# Fitting a nanobody to the helical face of a DUF2285 protein

A helical surface that mixes aromatic rings, small alanines and charged side chains poses a double problem: a binder must cover uneven nonpolar patches without stranding charges away from water. The target here was a DUF2285 domain-containing protein from Hyphomicrobiales.

Target sequence: MPKQPNSHIANAAPTSSVPTGYDEDRMLTYIRLLDASAEGTDWREVARIVLHIDPEREPERAFRAWATHLARARWMTRKRNELRQLHDEWWG

Starting nanobody: QLQLVESGGGLVQAGGSLRLSCTASGSVSIDGWFRQGPGKEREFVAYISLITGQTYYADSVKGRFTISRDNAKNTLYLQMNSLKSEDTAVYYCAAIPLSPPGRLVWGKGTRVTVSS

Predicted structure:
């Protein structure tokens, strides 16, 4: 069964205290955001290329999408590591 | 309730300097500045990453403005040098609540007027 990363990027990332289906479907996007941040890529280019929002035409929308999804991606990385560590302690 | 308080705006002559501050009540990441000039849309000015400290600037302010943050005081700064009349605007700070990251929140703004 082919894996289909068909993701529409919301104007802002979810605010739930637990991972959501949206988060699961956007893990590749989150990885790309984290990689771009680590490489020092200008956020405007990241918004254009990764999130498909033109920062020159819609600067506030582009910034909101970029900033919230990057923050969510960092939180998701910590959450996934916590869950993996707990799993290893109980089943490992 | 999250509260963002900007300060440091005012009237200044072209070529002058101002330092804006934004202080948050509560646990937030205050990371960026936007501005809205008369009759214009709100535009990006500067951003500083909470994690890496990496900074980003709009092309129109690069070299003249410096963003910085004092995490102990939960305060974001914007040092504005060599001010021009086109820098006249209401300046807004932007914050994201921490753990989990929430929605982007704006301050009420501080007015900067640059006279010739």

All structures and effects came from comparing computer predictions of the interface, not from measurements. Each step was judged against the baseline, the best design up to that point. Mutations always refer to the binder, and numbering is sequential along each chain rather than following an antibody scheme.

## Step 1: P100Y/G102S

Binder P100 rested against target S17 and W75, while G102 grazed target T15 and T68. The pair of mutations was predicted to be deleterious. The variant could not be placed reliably, so its contacts offered no explanation.

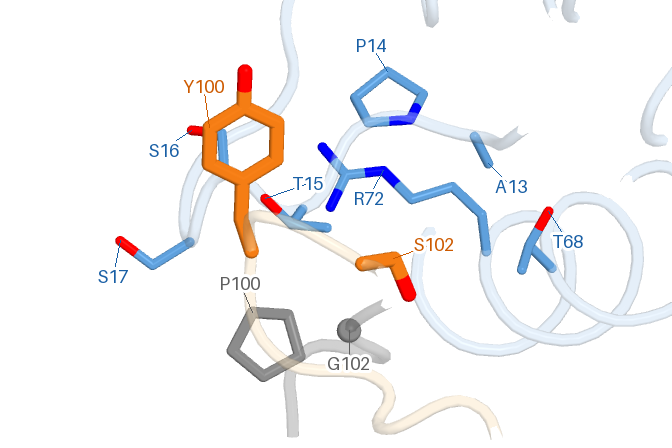
P100Y/G102S overlaid on the baseline pose near target T15, S17 and T68, with old side chains gray, new ones orange and target residues blue. Throughout, dashed lines are the polar contacts of just the one model drawn; the discussion ignores those that don't recur across predictions.

## Step 2: L104E

Binder L104 lay against target F63 and R64. Glutamate was computed to be unfavorable. Its pose was uncertain, but losing nonpolar cover for F63 may have outweighed any attraction to R64.

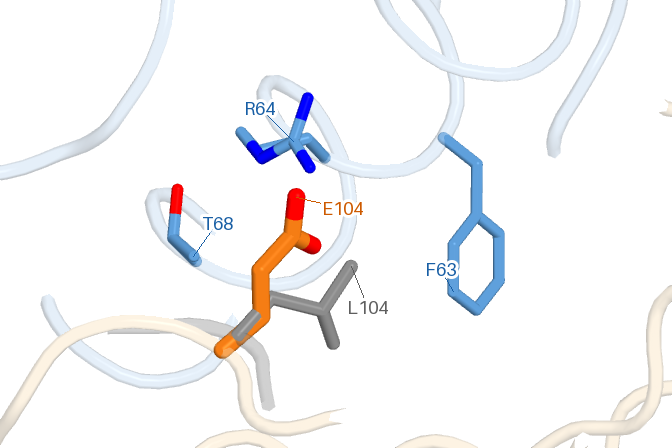
L104E overlaid on the baseline pose beside target F63, R64 and T68.

## Step 3: Y47V/I96W

Binder Y47 touched target F63 and W66, and I96 sat on target A67 and T68. Shrinking one and enlarging the other was predicted to diminish binding. No dependable pose emerged, although tryptophan may have been too bulky so near the helix.

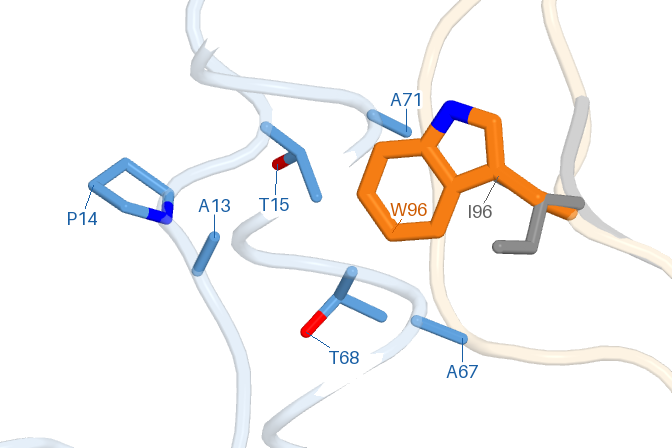
I96W overlaid on the baseline pose near target A67, T68 and A71.

## Step 4: P100D/G102S

Aspartate replaced the proline beside target S17 and W75, and serine replaced the glycine near target T15 and T68. The computed effect was unfavorable. With the binding geometry unresolved, neither mutation could be singled out.

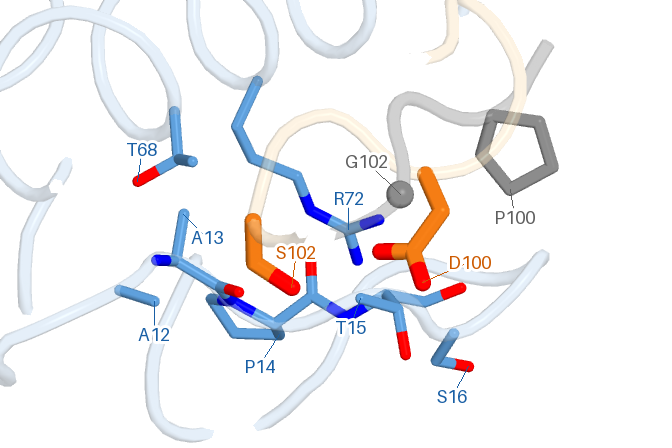
P100D/G102S superimposed on the baseline pose near target T15, T68 and R72.

## Step 5: T52R/P100D

Binder T52 only brushed target R74, whereas P100 met target S17 and W75. Together the mutations were predicted to be deleterious. The complex was poorly defined, leaving repulsion between the new arginine and R74 as only a possibility.

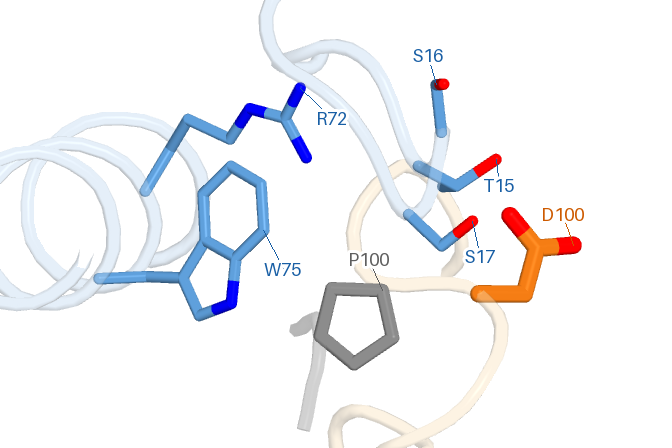
P100D superimposed on the baseline pose near target S17, R72 and W75.

## Step 6: I51T/P100N

Polar residues replaced binder I51, which leaned on target R74, and P100, which met target S17 and W75. Predicted binding diminished. No trustworthy contacts were available, but lost nonpolar surface could have contributed.

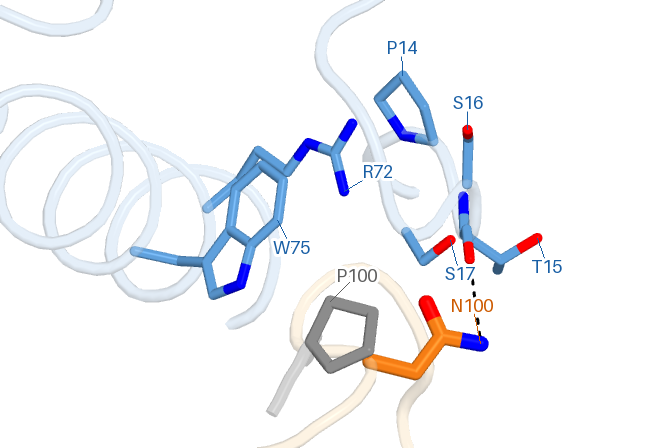
P100N with target S17, R72 and W75.

## Step 7: T52A/L104P

Binder T52 skimmed target R74, and L104 covered target F63 and R64. This combination was computed to be unfavorable. The docking was uncertain; proline, which restricts the backbone and lacks an amide hydrogen, may have distorted the binder's loop.

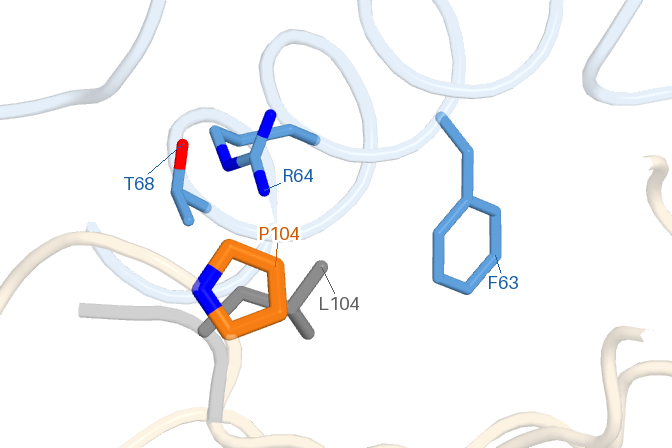
L104P laid onto the baseline pose beside target F63, R64 and T68.

## Step 8: P100L/G102S

Leucine took the proline's place by target S17 and W75, with serine again replacing the glycine near target T15 and T68. The change was predicted to be deleterious, and no reliable pose resulted. Aromatic, acidic, polar and aliphatic replacements had all fared poorly, suggesting that P100 helped shape the loop, though it was never mutated alone.

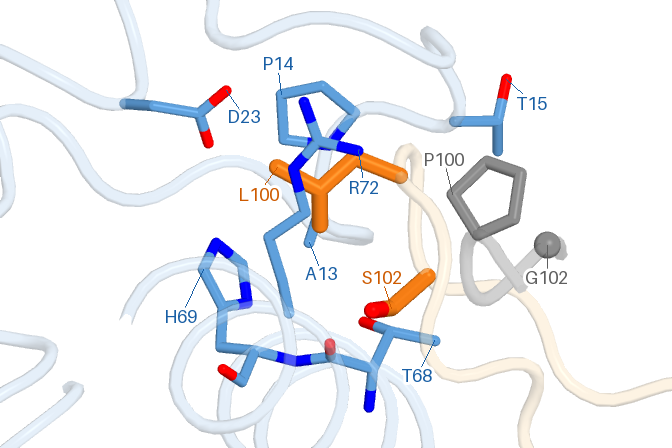
P100L/G102S laid onto the baseline pose near target T15, T68 and R72.

## Step 9: S49D

In the still unchanged starting design, binder S49 made only glancing contact with target R74. Aspartate was predicted to boost binding greatly, and S49D entered the baseline.

D49 formed a salt bridge with R74, while binder Q54 lost its hydrogen bond to the target G40 backbone. Because this mutation came alone, the benefit belonged to it, most likely through pairing a carboxylate with the arginine's positive charge.

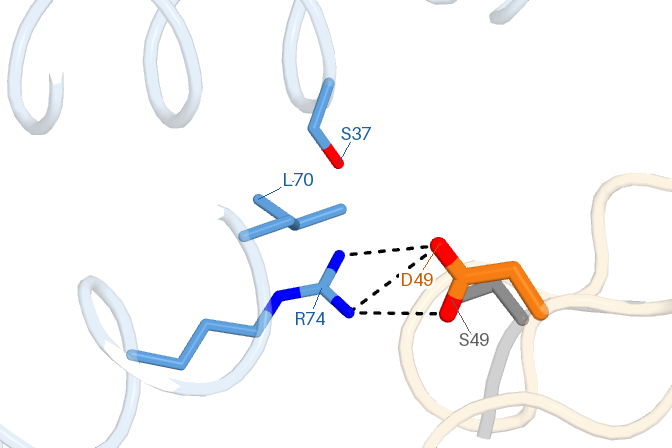
S49D with target S37, L70 and R74.

## Step 10: I30F/I96L

Binder I30 contacted target F63, W66 and A67, while I96 contacted target A67, T68 and A71. The replacements were computed to be unfavorable. F30 lost W66 and L96 lost A67, although binder Y56 gained a hydrogen bond to the target T41 backbone. Both new residues were hydrophobic, so shape probably mattered.

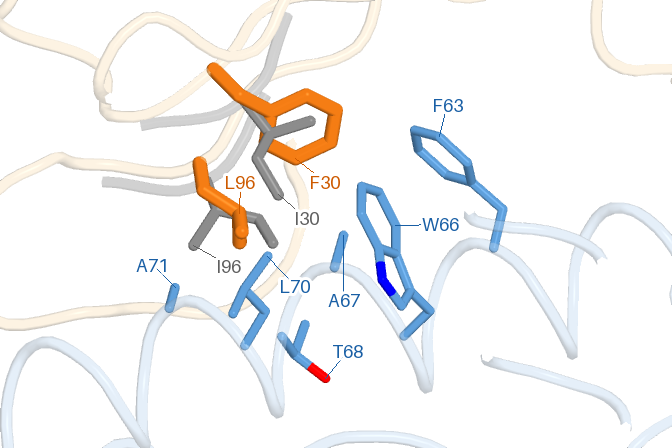
I30F/I96L with target F63, W66, A67, T68 and A71.

## Step 11: I30W/T52Q

Binder I30 spanned target F63, W66 and A67, and T52 lightly touched target S37 and R74. Predicted binding diminished sharply with this pair.

W30 kept only F63, and Q52 remained marginal. Binder Y57 lost its backbone hydrogen bond to target R44, and binder L104 and W106 lost target R64 and E60, respectively. Such scattered losses suggested that the large indole had pushed the surfaces apart.

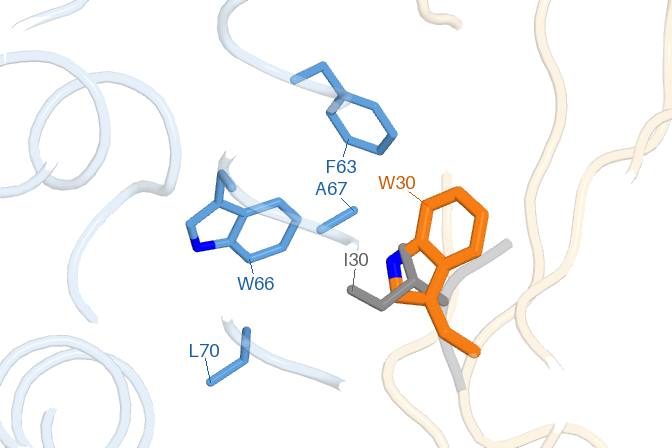
I30W with target F63, W66, A67 and L70.

## Step 12: I96F

Binder I96 sat against target A67, T68 and A71. Phenylalanine was predicted to be strongly deleterious. The variant had no well-defined pose, but the result, alongside the tryptophan and leucine variants, suggested that this stretch of helix suited isoleucine's compact, β-branched shape.

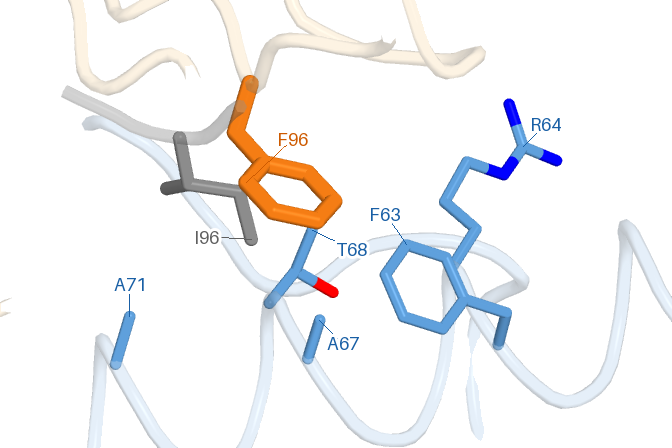
I96F with target A67, T68 and A71.

## Step 13: Y47W/Y56F

Binder Y47 met target W43, F63 and W66. Binder Y56 touched target D42 and W43 and hydrogen-bonded to the G40 backbone. These aromatic exchanges were computed to be unfavorable.

W47 retained only F63, while F56 touched W43 and W66 but lacked the hydrogen-bonding hydroxyl. Binder Q54 regained its bond to G40, yet binder L104 and W106 again lost target R64 and E60. Extra bulk at 47 may have shifted the interface.

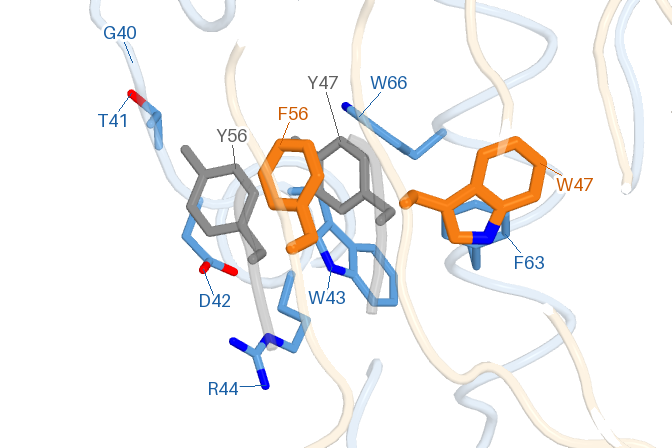
Y47W/Y56F with target G40, D42, W43, F63 and W66.

## Step 14: Y47I/Q54T

Binder Y47 faced the same three aromatic residues, and Q54 grazed target S37 and G40. The pair was predicted to be beneficial and was carried forward.

I47 kept all three aromatic partners, whereas T54 made no lasting contact. Binder Y56 gained target W66, and binder L98 lost a backbone hydrogen bond to target R78. Isoleucine may have fitted the aromatic cluster better, but its contribution was not isolated.

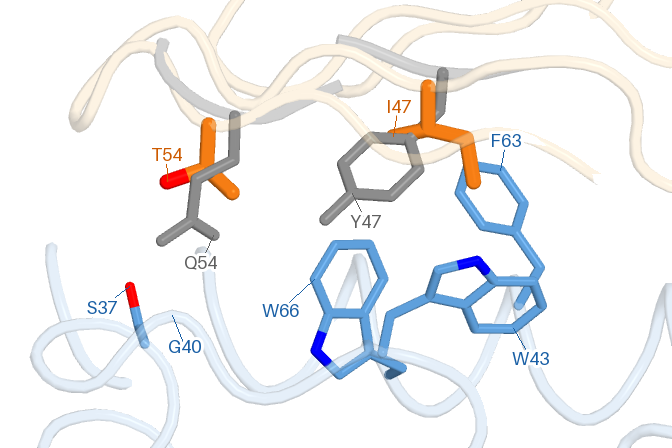
Y47I/Q54T with target S37, G40, W43, F63 and W66.

## Step 15: G102S

Binder G102 lay at the fringe of target T15 and T68. Serine alone was predicted to be neutral and was not kept.

S102 made only faint contacts. Binder P100 gained target W75, while binder P101 traded target A71 and W75 for T15. This tolerance pointed to the P100 mutations as the likelier problem in the earlier pairs, although the baseline had since changed.

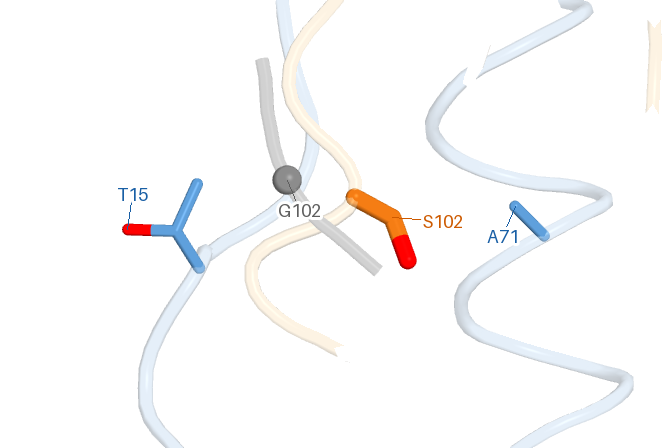
G102S with target T15 and A71.

## Step 16: S29D/G102L

Binder S29 scarcely reached target A71, and G102 skimmed target T15 and T68. The computed effect was neutral, so the baseline stood.

D29 touched A71 and formed a salt bridge with target R74, and L102 covered target A71, R72 and W75. Binder L98 and P100 also gained contacts, but P101 lost A71 and W75. Leucine may simply have taken over from P101, and a second acid may have added little where D49 was already available to R74.

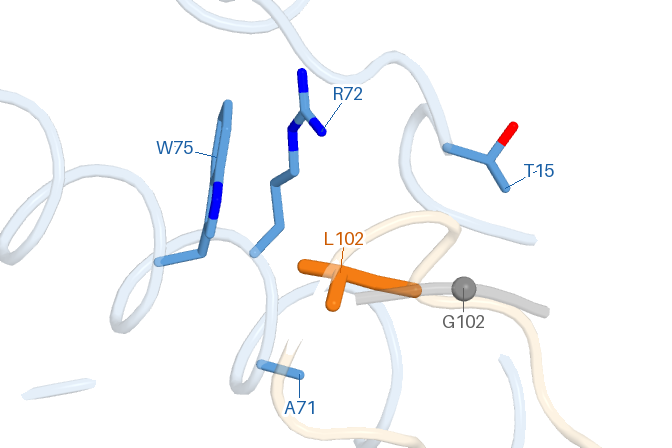
G102L with target T15, A71, R72 and W75.

## Step 17: D31V/Y56R

Binder D31 had no consistent partner, while Y56 lay on target D42, W43 and W66. The combination was computed to be favorable, and both mutations joined the baseline.

R56 kept D42 and W43, adding a salt bridge to D42 and a hydrogen bond to the target G40 backbone. V31 brushed target F63, and binder F34 gained target P59. The new charge pair, the removal of an acid near F63, or both could explain the gain.

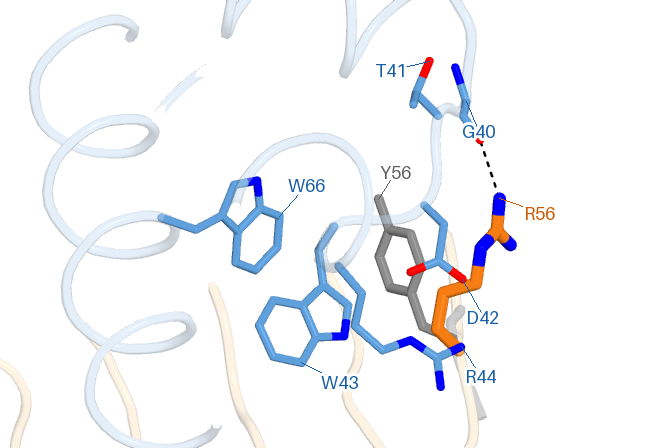
Y56R with target G40, D42, W43 and W66.

## Step 18: A94W/L98W

Binder A94 was just within reach of target F63, as L98 was of target R78. Two tryptophans were predicted to diminish binding severely.

W94 pressed on F63, and W98 contacted R78 and bonded to it through the binder backbone. Despite gains at binder I96 and W106, binder I30 and I47 both lost F63, and F34 lost target P59. The added bulk probably displaced better-fitting contacts.

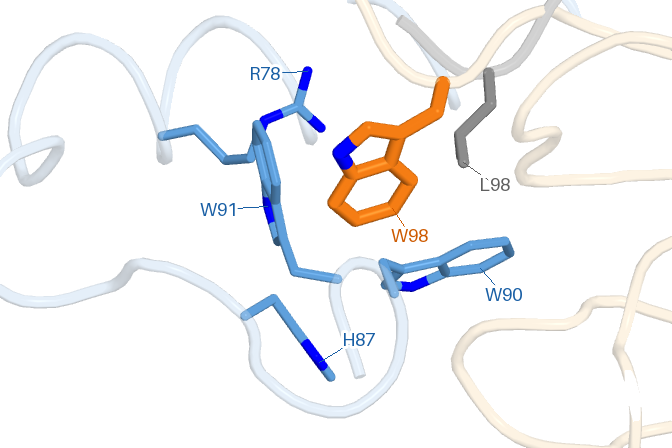
L98W with target R78, H87, W90 and W91.

## The resulting design: D31V/Y47I/S49D/Q54T/Y56R

The baseline from step 17 was the best overall. It was computed to be far more favorable than the start, with a confidently predicted interface.

Final sequence: QLQLVESGGGLVQAGGSLRLSCTASGSVSIVGWFRQGPGKEREFVAIIDLITGTTRYADSVKGRFTISRDNAKNTLYLQMNSLKSEDTAVYYCAAIPLSPPGRLVWGKGTRVTVSS

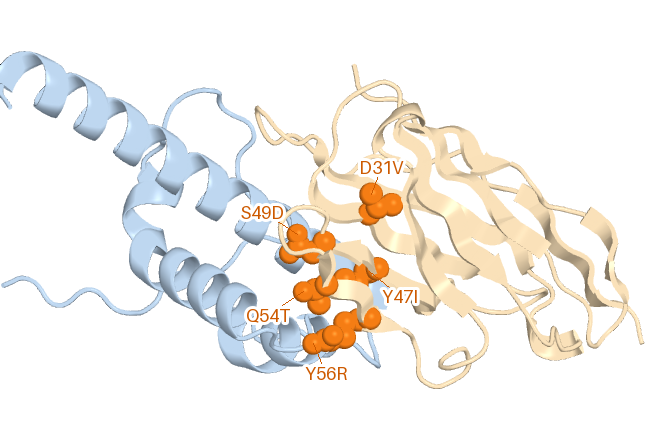
The final complex, with the target pale blue, the binder pale orange and side chains that differ from the start as orange spheres.

## What this target wanted from a binder

The predictions favored a closely fitted hydrophobic center. Binder I30 and I47, supported by F34, F44 and L104, covered target W43, F63 and W66. Binder I96 suited target A67 and T68, and binder P101 covered target A71 and W75.

Around that center, they favored complementary charges: most clearly an acid at binder 49 for target R74, along with binder R56 for target D42 and binder R42 for target E60. The backbone of binder Y57 added a hydrogen bond to target R44.

They disfavored variants with larger aromatics at binder 30, 47, 94, 96 or 98, or with P100 or L104 replaced, although only I96F and L104E were tested alone. New contacts that came at the expense of the central packing brought no predicted benefit.